# Mutating a minibinder against a hydrogenase maturation protease

The target is a hydrogenase maturation protease from Luedemannella, or possibly one domain of it.

Target sequence: MGGRVVIGVGNDLRRDDGVGPAVVDVLRSLSPVPPDLAGATLAVTDGEPTRLIDLWADADLAVVVNAVRSPTDPPGRRYELNLTEMAGTDAPPVSSHHVGFGDTVALAGTLDRLPRELVVLAVTGADFGFGSGLTKEVADCVVPIALRVREVLSGHD

The site spans two helical stretches of the target, P49 to D54 and D103 to L111, and neighboring loops. It mixes nonpolar side chains, such as V99 and L107, with charged ones, such as E48 and R113.

The starting binder is a helical protein of 65 residues: MKIIRMLREKMGDPKVQEFLRRLRRKMPNPATRERFDRFIRRLRSGKDSDEKLLEMLRALFRNLQ

Here is the predicted structure of the unmutated complex.
């Protein structure tokens, strides 16, 4: 039987790209550990595809939290996507110079290294420059996203 | 390590080939595309350790990010 993993994806030295790690930090701070988190793995990664795939490949459920850029949506817009939705739509683009999250999902699918279920909680960022700390719009999403992570985990008990 | 083994085993699969072609098209310049082609040649040859090939693959992904 596989497990459940929550993966905060991003670089917390690139402003809003730190939202995934920030959500994981919130979840890690909860005391006592809530029942919905008990037994779930909490992980942080910069998003390098091979490591991300290794984190999720054997899981029954992977919940990924990351920041995205959107040409049309304001900062702080939240998305929730599953594997079917990602296969059928263009995900909001992550930075134009890098392999995006969608490419990582495609690689994993090509290699039969997807989790049984994948849920992506994404939020549009305002600032991806060098520096730590989230902009207000993104910071305001951290607790709501952490709560949604817990709801998703509870639905897969 | 599993990713390198799986890529090597599945190199003949049309879905893998199309993914690799799409990834190659995303390389930002000729030098990066040459590194991609070298990775593919060395992956096919089997002369390098899986650890070395994984390092090469990770470097390619960093060029895209």
């Amino acid at each position: 039987m596989g497990g459940r993993v929550v993966i905060g994806v991003g670089n917390d030295l690139r402003r809003d790209d730190g939202v995934g790690p920030a959500v994981v930090d919130v979840l890690r701070s909860l005391s006592p550990v809530p029942p919905d988190l008990a037994g779930a793995t909490l992980a942080v990664t910069d998003g390098e595809p091979t490591r991300l795939i290794d984190l999720w490949a054997d899981a029954d459920l992977a919940v990924v939290v990351n920041a995205v850029r959107s040409p049309t949506d304001p900062p702080g817009r939240r998305y929730e996507l599953n594997l079917t939705e990602m296969a059928g739509t263009d995900a909001p683009p992550v930075s134009s110079h890098h392999v995006g999250f969608g490419d990582t999902v495609a690689l994993a699918g090509t290699l039969d290294r997807l989790p049984r279920e994948l849920v992506v909680l994404a939020v549009t960022g305002a600032d991806f420059g060098f520096g730590s700390g989230l902009t207000k719009e993104v910071a305001d999403c951290v607790v709501p996203i952490a709560l949604r992570v817990r709801e998703v985990l509870s639905g897969h008990d | 390590m599993k990713i390198i083994r799986m890529l090597r085993e599945k190199m003949g699969d049309p879905k893998v080939q199309e993914f690799l072609r799409r990834l190659r098209r995303k390389m930002p310049n000729p030098a990066t595309r040459e590194r991609f082609d070298r990775f593919i040649r060395r992956l096919r040859s089997g002369k390098d350790s899986d650890e070395k090939l994984l390092e090469m693959l990770r470097a390619l992904f960093r060029n895209l990010q």

Each candidate is made from, and compared with, the template, meaning the best design so far. All structures and binding effects here, however plausible, are computed rather than measured.

## K2D and F19Y

With K2D in helix 1 and F19Y in helix 2, predicted binding is about the same, so neither is kept. K2 has no steady partner, and D2 only grazes target R113. F19 rests against target A106 and L107, while tyrosine retains just L107.

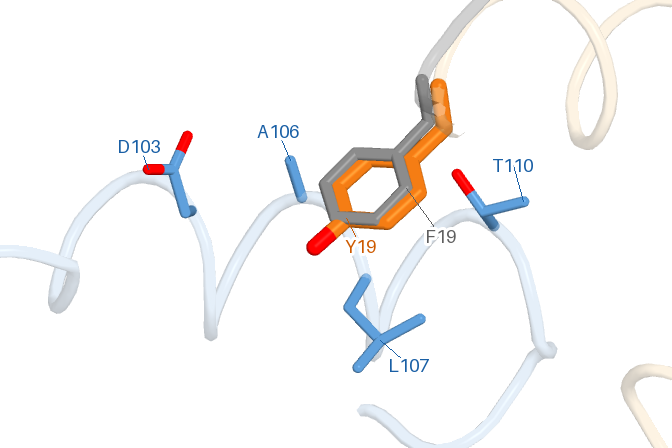
F19Y beside target D103, A106, L107 and T110, with the old side chain gray, the new one orange and target residues blue. Here and below, any dashes link polar atoms that lie close in one sampled model; the text counts only contacts that most of the models share.

## K2D and R58E

Pairing K2D with R58E in helix 4 leaves the ranking essentially unchanged, and the template stays. D2 forms a salt bridge with target R113. Position 58 gives up a salt bridge to target E48 and a hydrogen bond to target T50, and now sets acid against acid. The gain and loss may cancel.

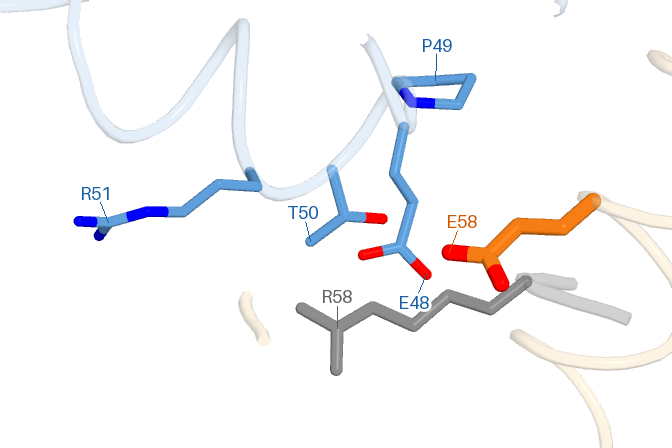
R58E with target E48, P49, T50 and R51.

## F19M and L57R

The candidate carrying F19M and, in helix 4, L57R ranks about level with the template and is set aside. Methionine keeps the contacts with target A106 and L107 and adds T110. Where L57 only brushes target T50, arginine forms a salt bridge with target D54. However, the binder shifts and loses other packing, including its V16 against target T110, possibly offsetting the gains.

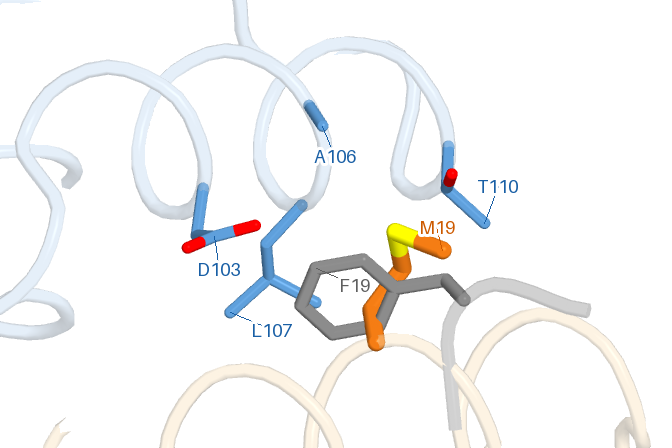
F19M with target D103, A106, L107 and T110.

## F61H and L64F

Together, F61H and L64F in helix 4 are predicted to weaken binding and are discarded. In the template, F61 lies against target P49, T50 and L107, and L64 against target V99. The candidate cannot be placed reliably, so its contacts are unknown. Histidine may be too polar here, or phenylalanine too bulky at 64.

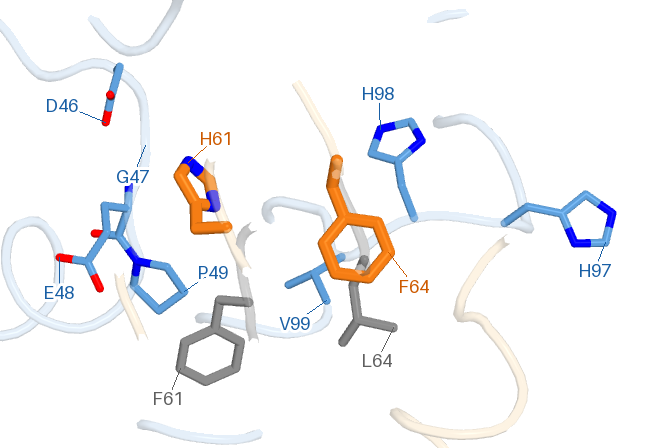
F61H and L64F with target D46 to P49 and H97 to V99.

## L7M

L7M, in helix 1, makes no appreciable difference to predicted binding, so leucine stays. Both side chains touch target L111, as suits an exchange between similarly sized nonpolar residues. Added contacts elsewhere, such as binder K10 with target L111, bring no evident benefit.

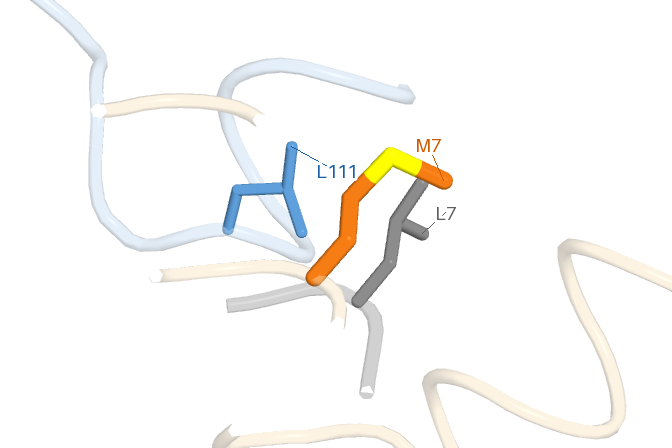
L7M next to target L111.

## R22N and F61W

R22N in helix 2, combined with F61W, is predicted to strengthen binding, and both enter the template. Position 22 goes from skimming target A106 to having no steady partner. Tryptophan keeps target P49 and trades T50 and L107 for G47, E48 and V99, while binder L23 gains target V99 and D103. The broader ring's reach onto the target's loops is a plausible cause, though neither mutation is tested alone.

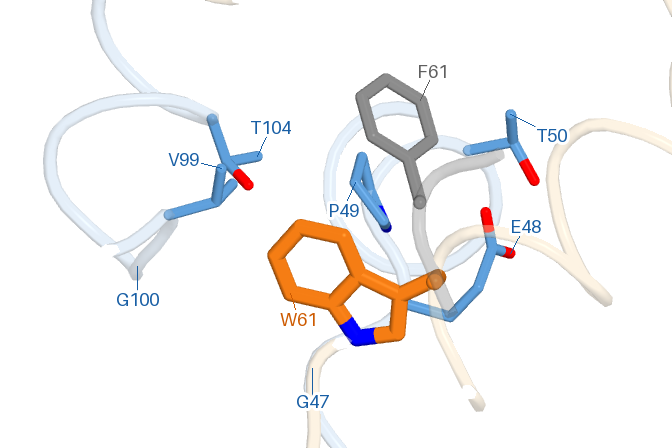
F61W with target G47 to T50, V99, G100 and T104.

## M6P and L7K

Introducing M6P and L7K into helix 1 is predicted to destabilize the complex severely, and neither is retained. Both original residues meet target L111, and M6 also meets target R113. No trustworthy placement emerges for the candidate. Proline may disrupt the helix, and lysine would bring a charge to a nonpolar contact.

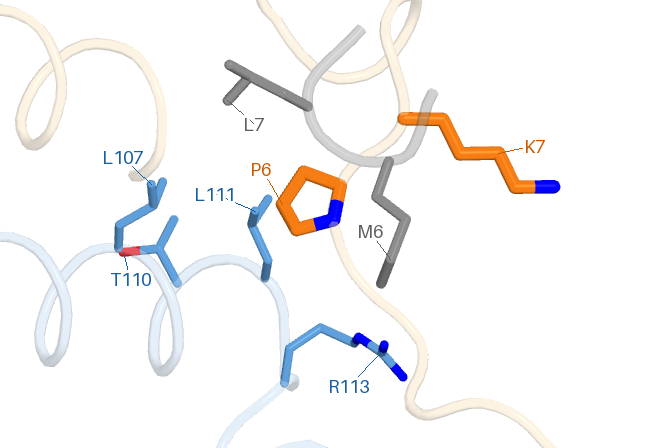
M6P and L7K, laid onto the template's pose, with target L107, T110, L111 and R113.

## M1S and F19Y

With M1S at the N-terminus and F19Y, the candidate ranks higher and becomes the template. M1 has no lasting contact, whereas serine hydrogen-bonds to target D54. Tyrosine preserves the packing against target A106 and L107 and adds a hydrogen bond to the backbone of target D103. Either hydroxyl could help. F19Y lacks that bond in its earlier, neutral pairing with K2D, so its value may depend on context.

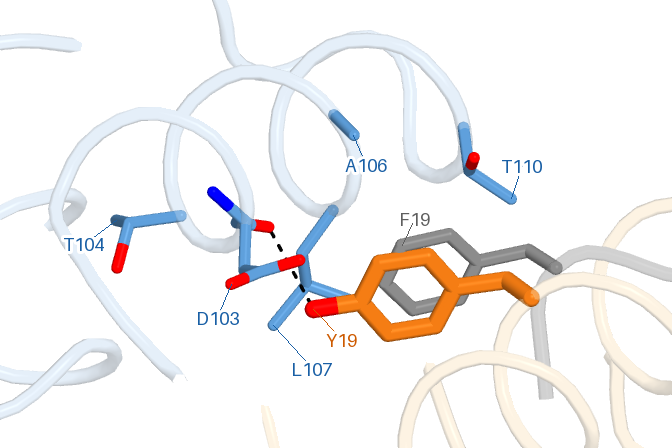
F19Y with target D103, T104, A106, L107 and T110.

## K26E and R58E

K26E in helix 2, together with R58E, makes predicted binding much weaker, and the template stands. K26 forms a salt bridge with target D103 and a hydrogen bond to the backbone of target S96, while R58 pairs with target E48. The glutamates lose these links and face like charges. Since R58E is tolerated alongside K2D, either K26E does more of the damage or D2 compensates in that earlier candidate.

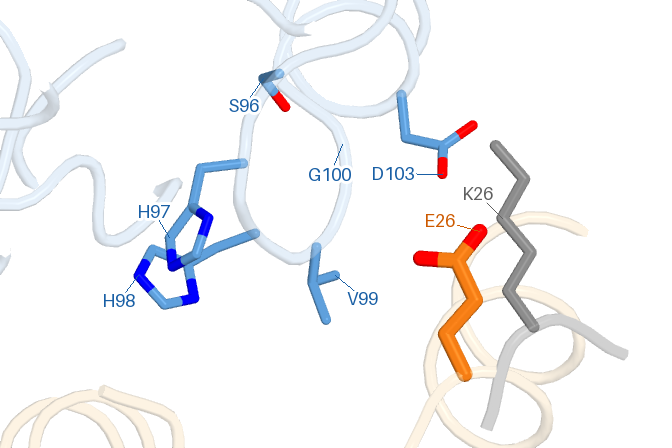
K26E with target S96 to G100 and D103.

## M6R and R58E

Combining M6R with R58E gives a candidate that ranks far lower and is dropped. Its position on the target is uncertain, so only the old contacts offer clues. Arginine would put a positive charge where M6 nestles against target L111 and R113, and E58 would again forfeit the salt bridge to target E48.

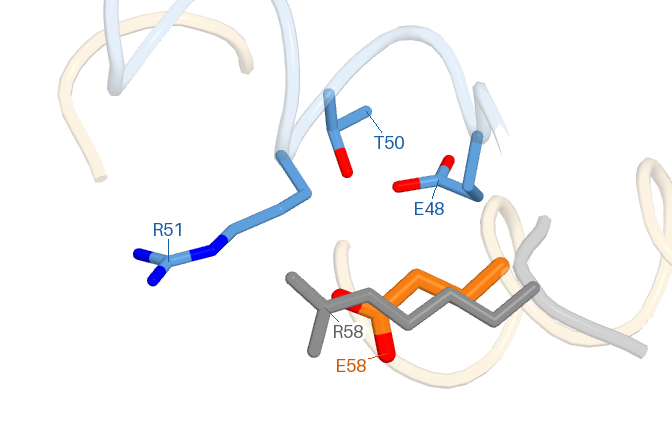
R58E with target E48, T50 and R51.

## L57F

On its own, L57F is predicted to stabilize the complex, and it is carried forward. Leucine hardly reaches target E48 and T50, but phenylalanine settles against target P49 and T50. Binder I4 also gains contact with target T50. Here the credit belongs to a single mutation, whose ring probably fills space that leucine leaves open. The earlier arginine at 57, though long, does not engage target P49.

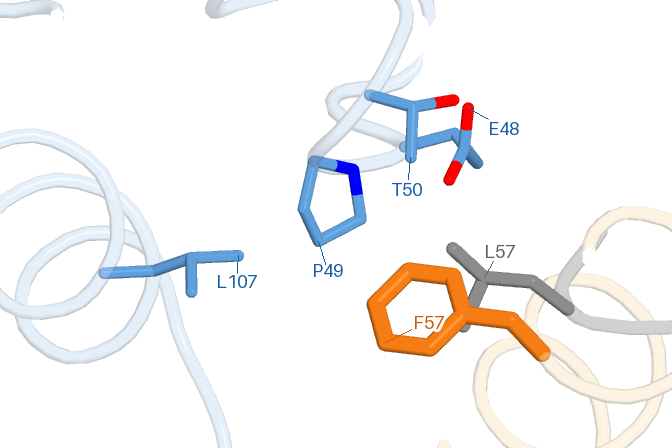
L57F with target E48, P49, T50 and L107.

## Y19W and K26R

Y19W plus K26R is predicted to impair binding greatly, so the template is unchanged. Tryptophan reproduces tyrosine's contacts. Arginine keeps the salt bridge to target D103 but loses the bond to target S96 and the packing against target V99 and D103. Binder L23 also parts from target D103. Charge alone may be insufficient at 26, although the larger ring at 19 could contribute.

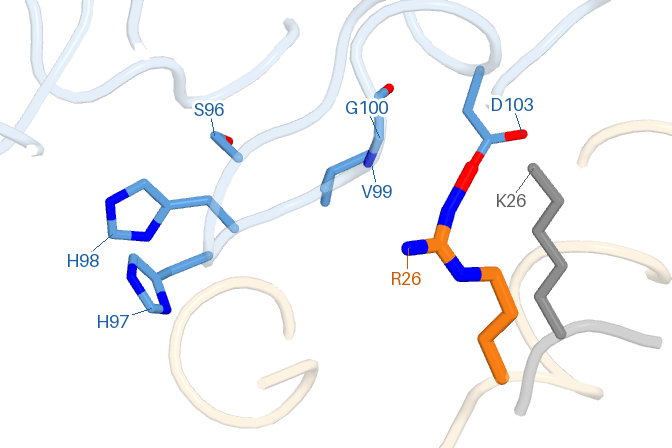
K26R with target S96 to G100 and D103.

## M6N and K26M

Predicted binding is far weaker with M6N and K26M, and both are rejected. Asparagine still touches target L111 and R113, even adding a hydrogen bond to the latter. Methionine at 26 retains only target V99. Losing lysine's links to target D103 and S96 is a likely cost, and a polar amide beside target L111 may be another.

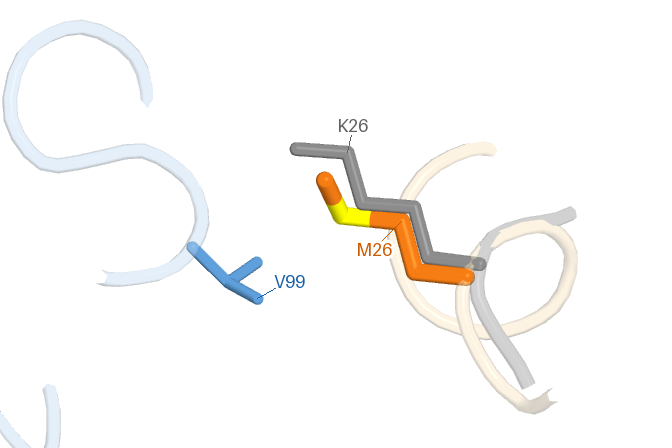
K26M near target V99, with the old binder laid onto the new pose.

## K2R and K15R

A candidate with K2R and, in helix 2, K15R ranks much lower and is not adopted. Position 2 still faces the like charge of target R113. Position 15 goes from a glancing touch to firm contact with target T110, while binder V16 loses that partner and Y19 loses its bond to target D103. These indirect changes may matter, but they do not clearly explain so large a drop.

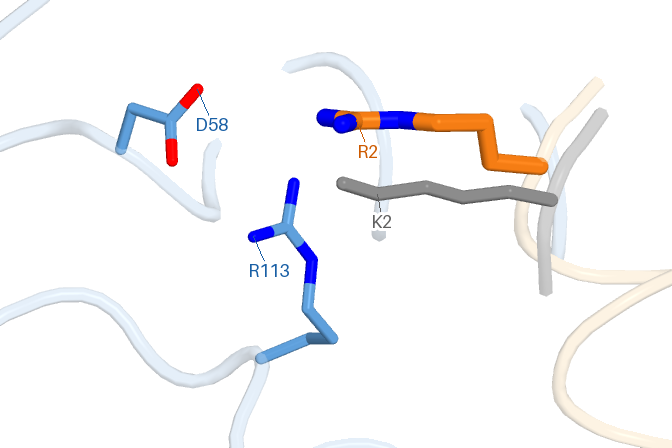
K2R with target D58 and R113.

## Y19V and W61V

The mutations Y19V and W61V are predicted to weaken binding sharply, and both aromatics stay. V19 still meets target A106 and L107 and adds T110, but has no hydroxyl for target D103. Of tryptophan's contacts along target D46 to P49, V61 keeps only P49. Valine is probably too short at one or both positions, and it also favors helices poorly.

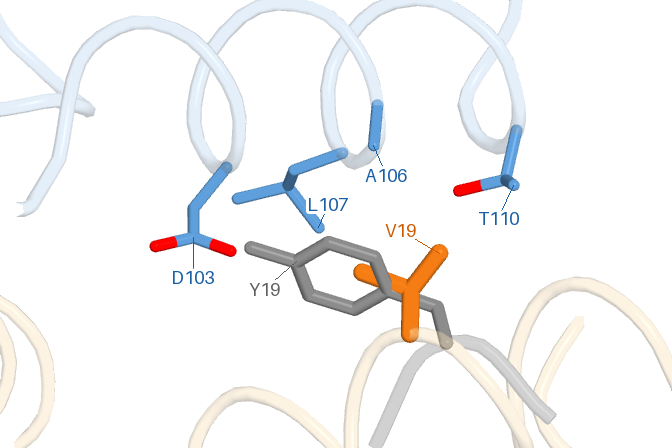
Y19V with target D103, A106, L107 and T110.

## L7M and W61T

When L7M accompanies W61T, the candidate ranks far lower, and the template holds. M7 firms up leucine's faint contact with target L107. Threonine keeps target P49 and hydrogen-bonds to target E48, but loses target D46 and G47. Binder Y19 also loses its backbone partner. Because L7M alone is neutral in the starting design, removing tryptophan is the likelier cause.

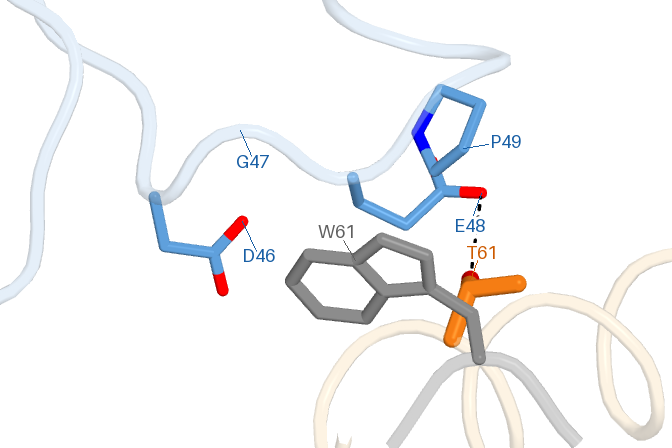
W61T with target D46, G47, E48 and P49.

## The resulting design

The best design carries M1S, F19Y, R22N, L57F and F61W. It ranks far higher than the start, and its interface is predicted with confidence.

Final sequence: SKIIRMLREKMGDPKVQEYLRNLRRKMPNPATRERFDRFIRRLRSGKDSDEKLLEMFRALWRNLQ

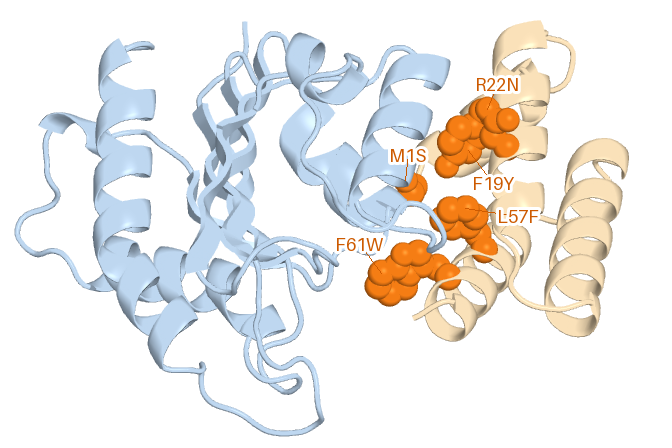
The final complex, with the target pale blue, the binder pale orange and side chains that differ from the start as orange spheres.

## What this target wants from a binder

The predictions favor large aromatics on helix 4: phenylalanine at 57 against target P49 and T50, and tryptophan at 61 along target D46 to P49. Of the retained mutations, only L57F shows its benefit in isolation. Nearby, binder R58 pairs with target E48, though its importance is less certain.

On helix 2, they favor tyrosine at 19, combining nonpolar packing with a bond to the backbone of target D103, and lysine at 26, which reaches target S96, V99 and D103. Toward the N-terminus, the preferred design offers serine at 1 to target D54 and nonpolar I3, I4 and M6 to the surface around target T50 and L111.

The changes to avoid, all judged from paired mutations, are smaller residues at 61, replacements for K26, proline or polar residues at 6 and 7, and acids facing both target E48 and D103. Even swapping lysine for arginine at 2 and 15 together is predicted to impair binding greatly.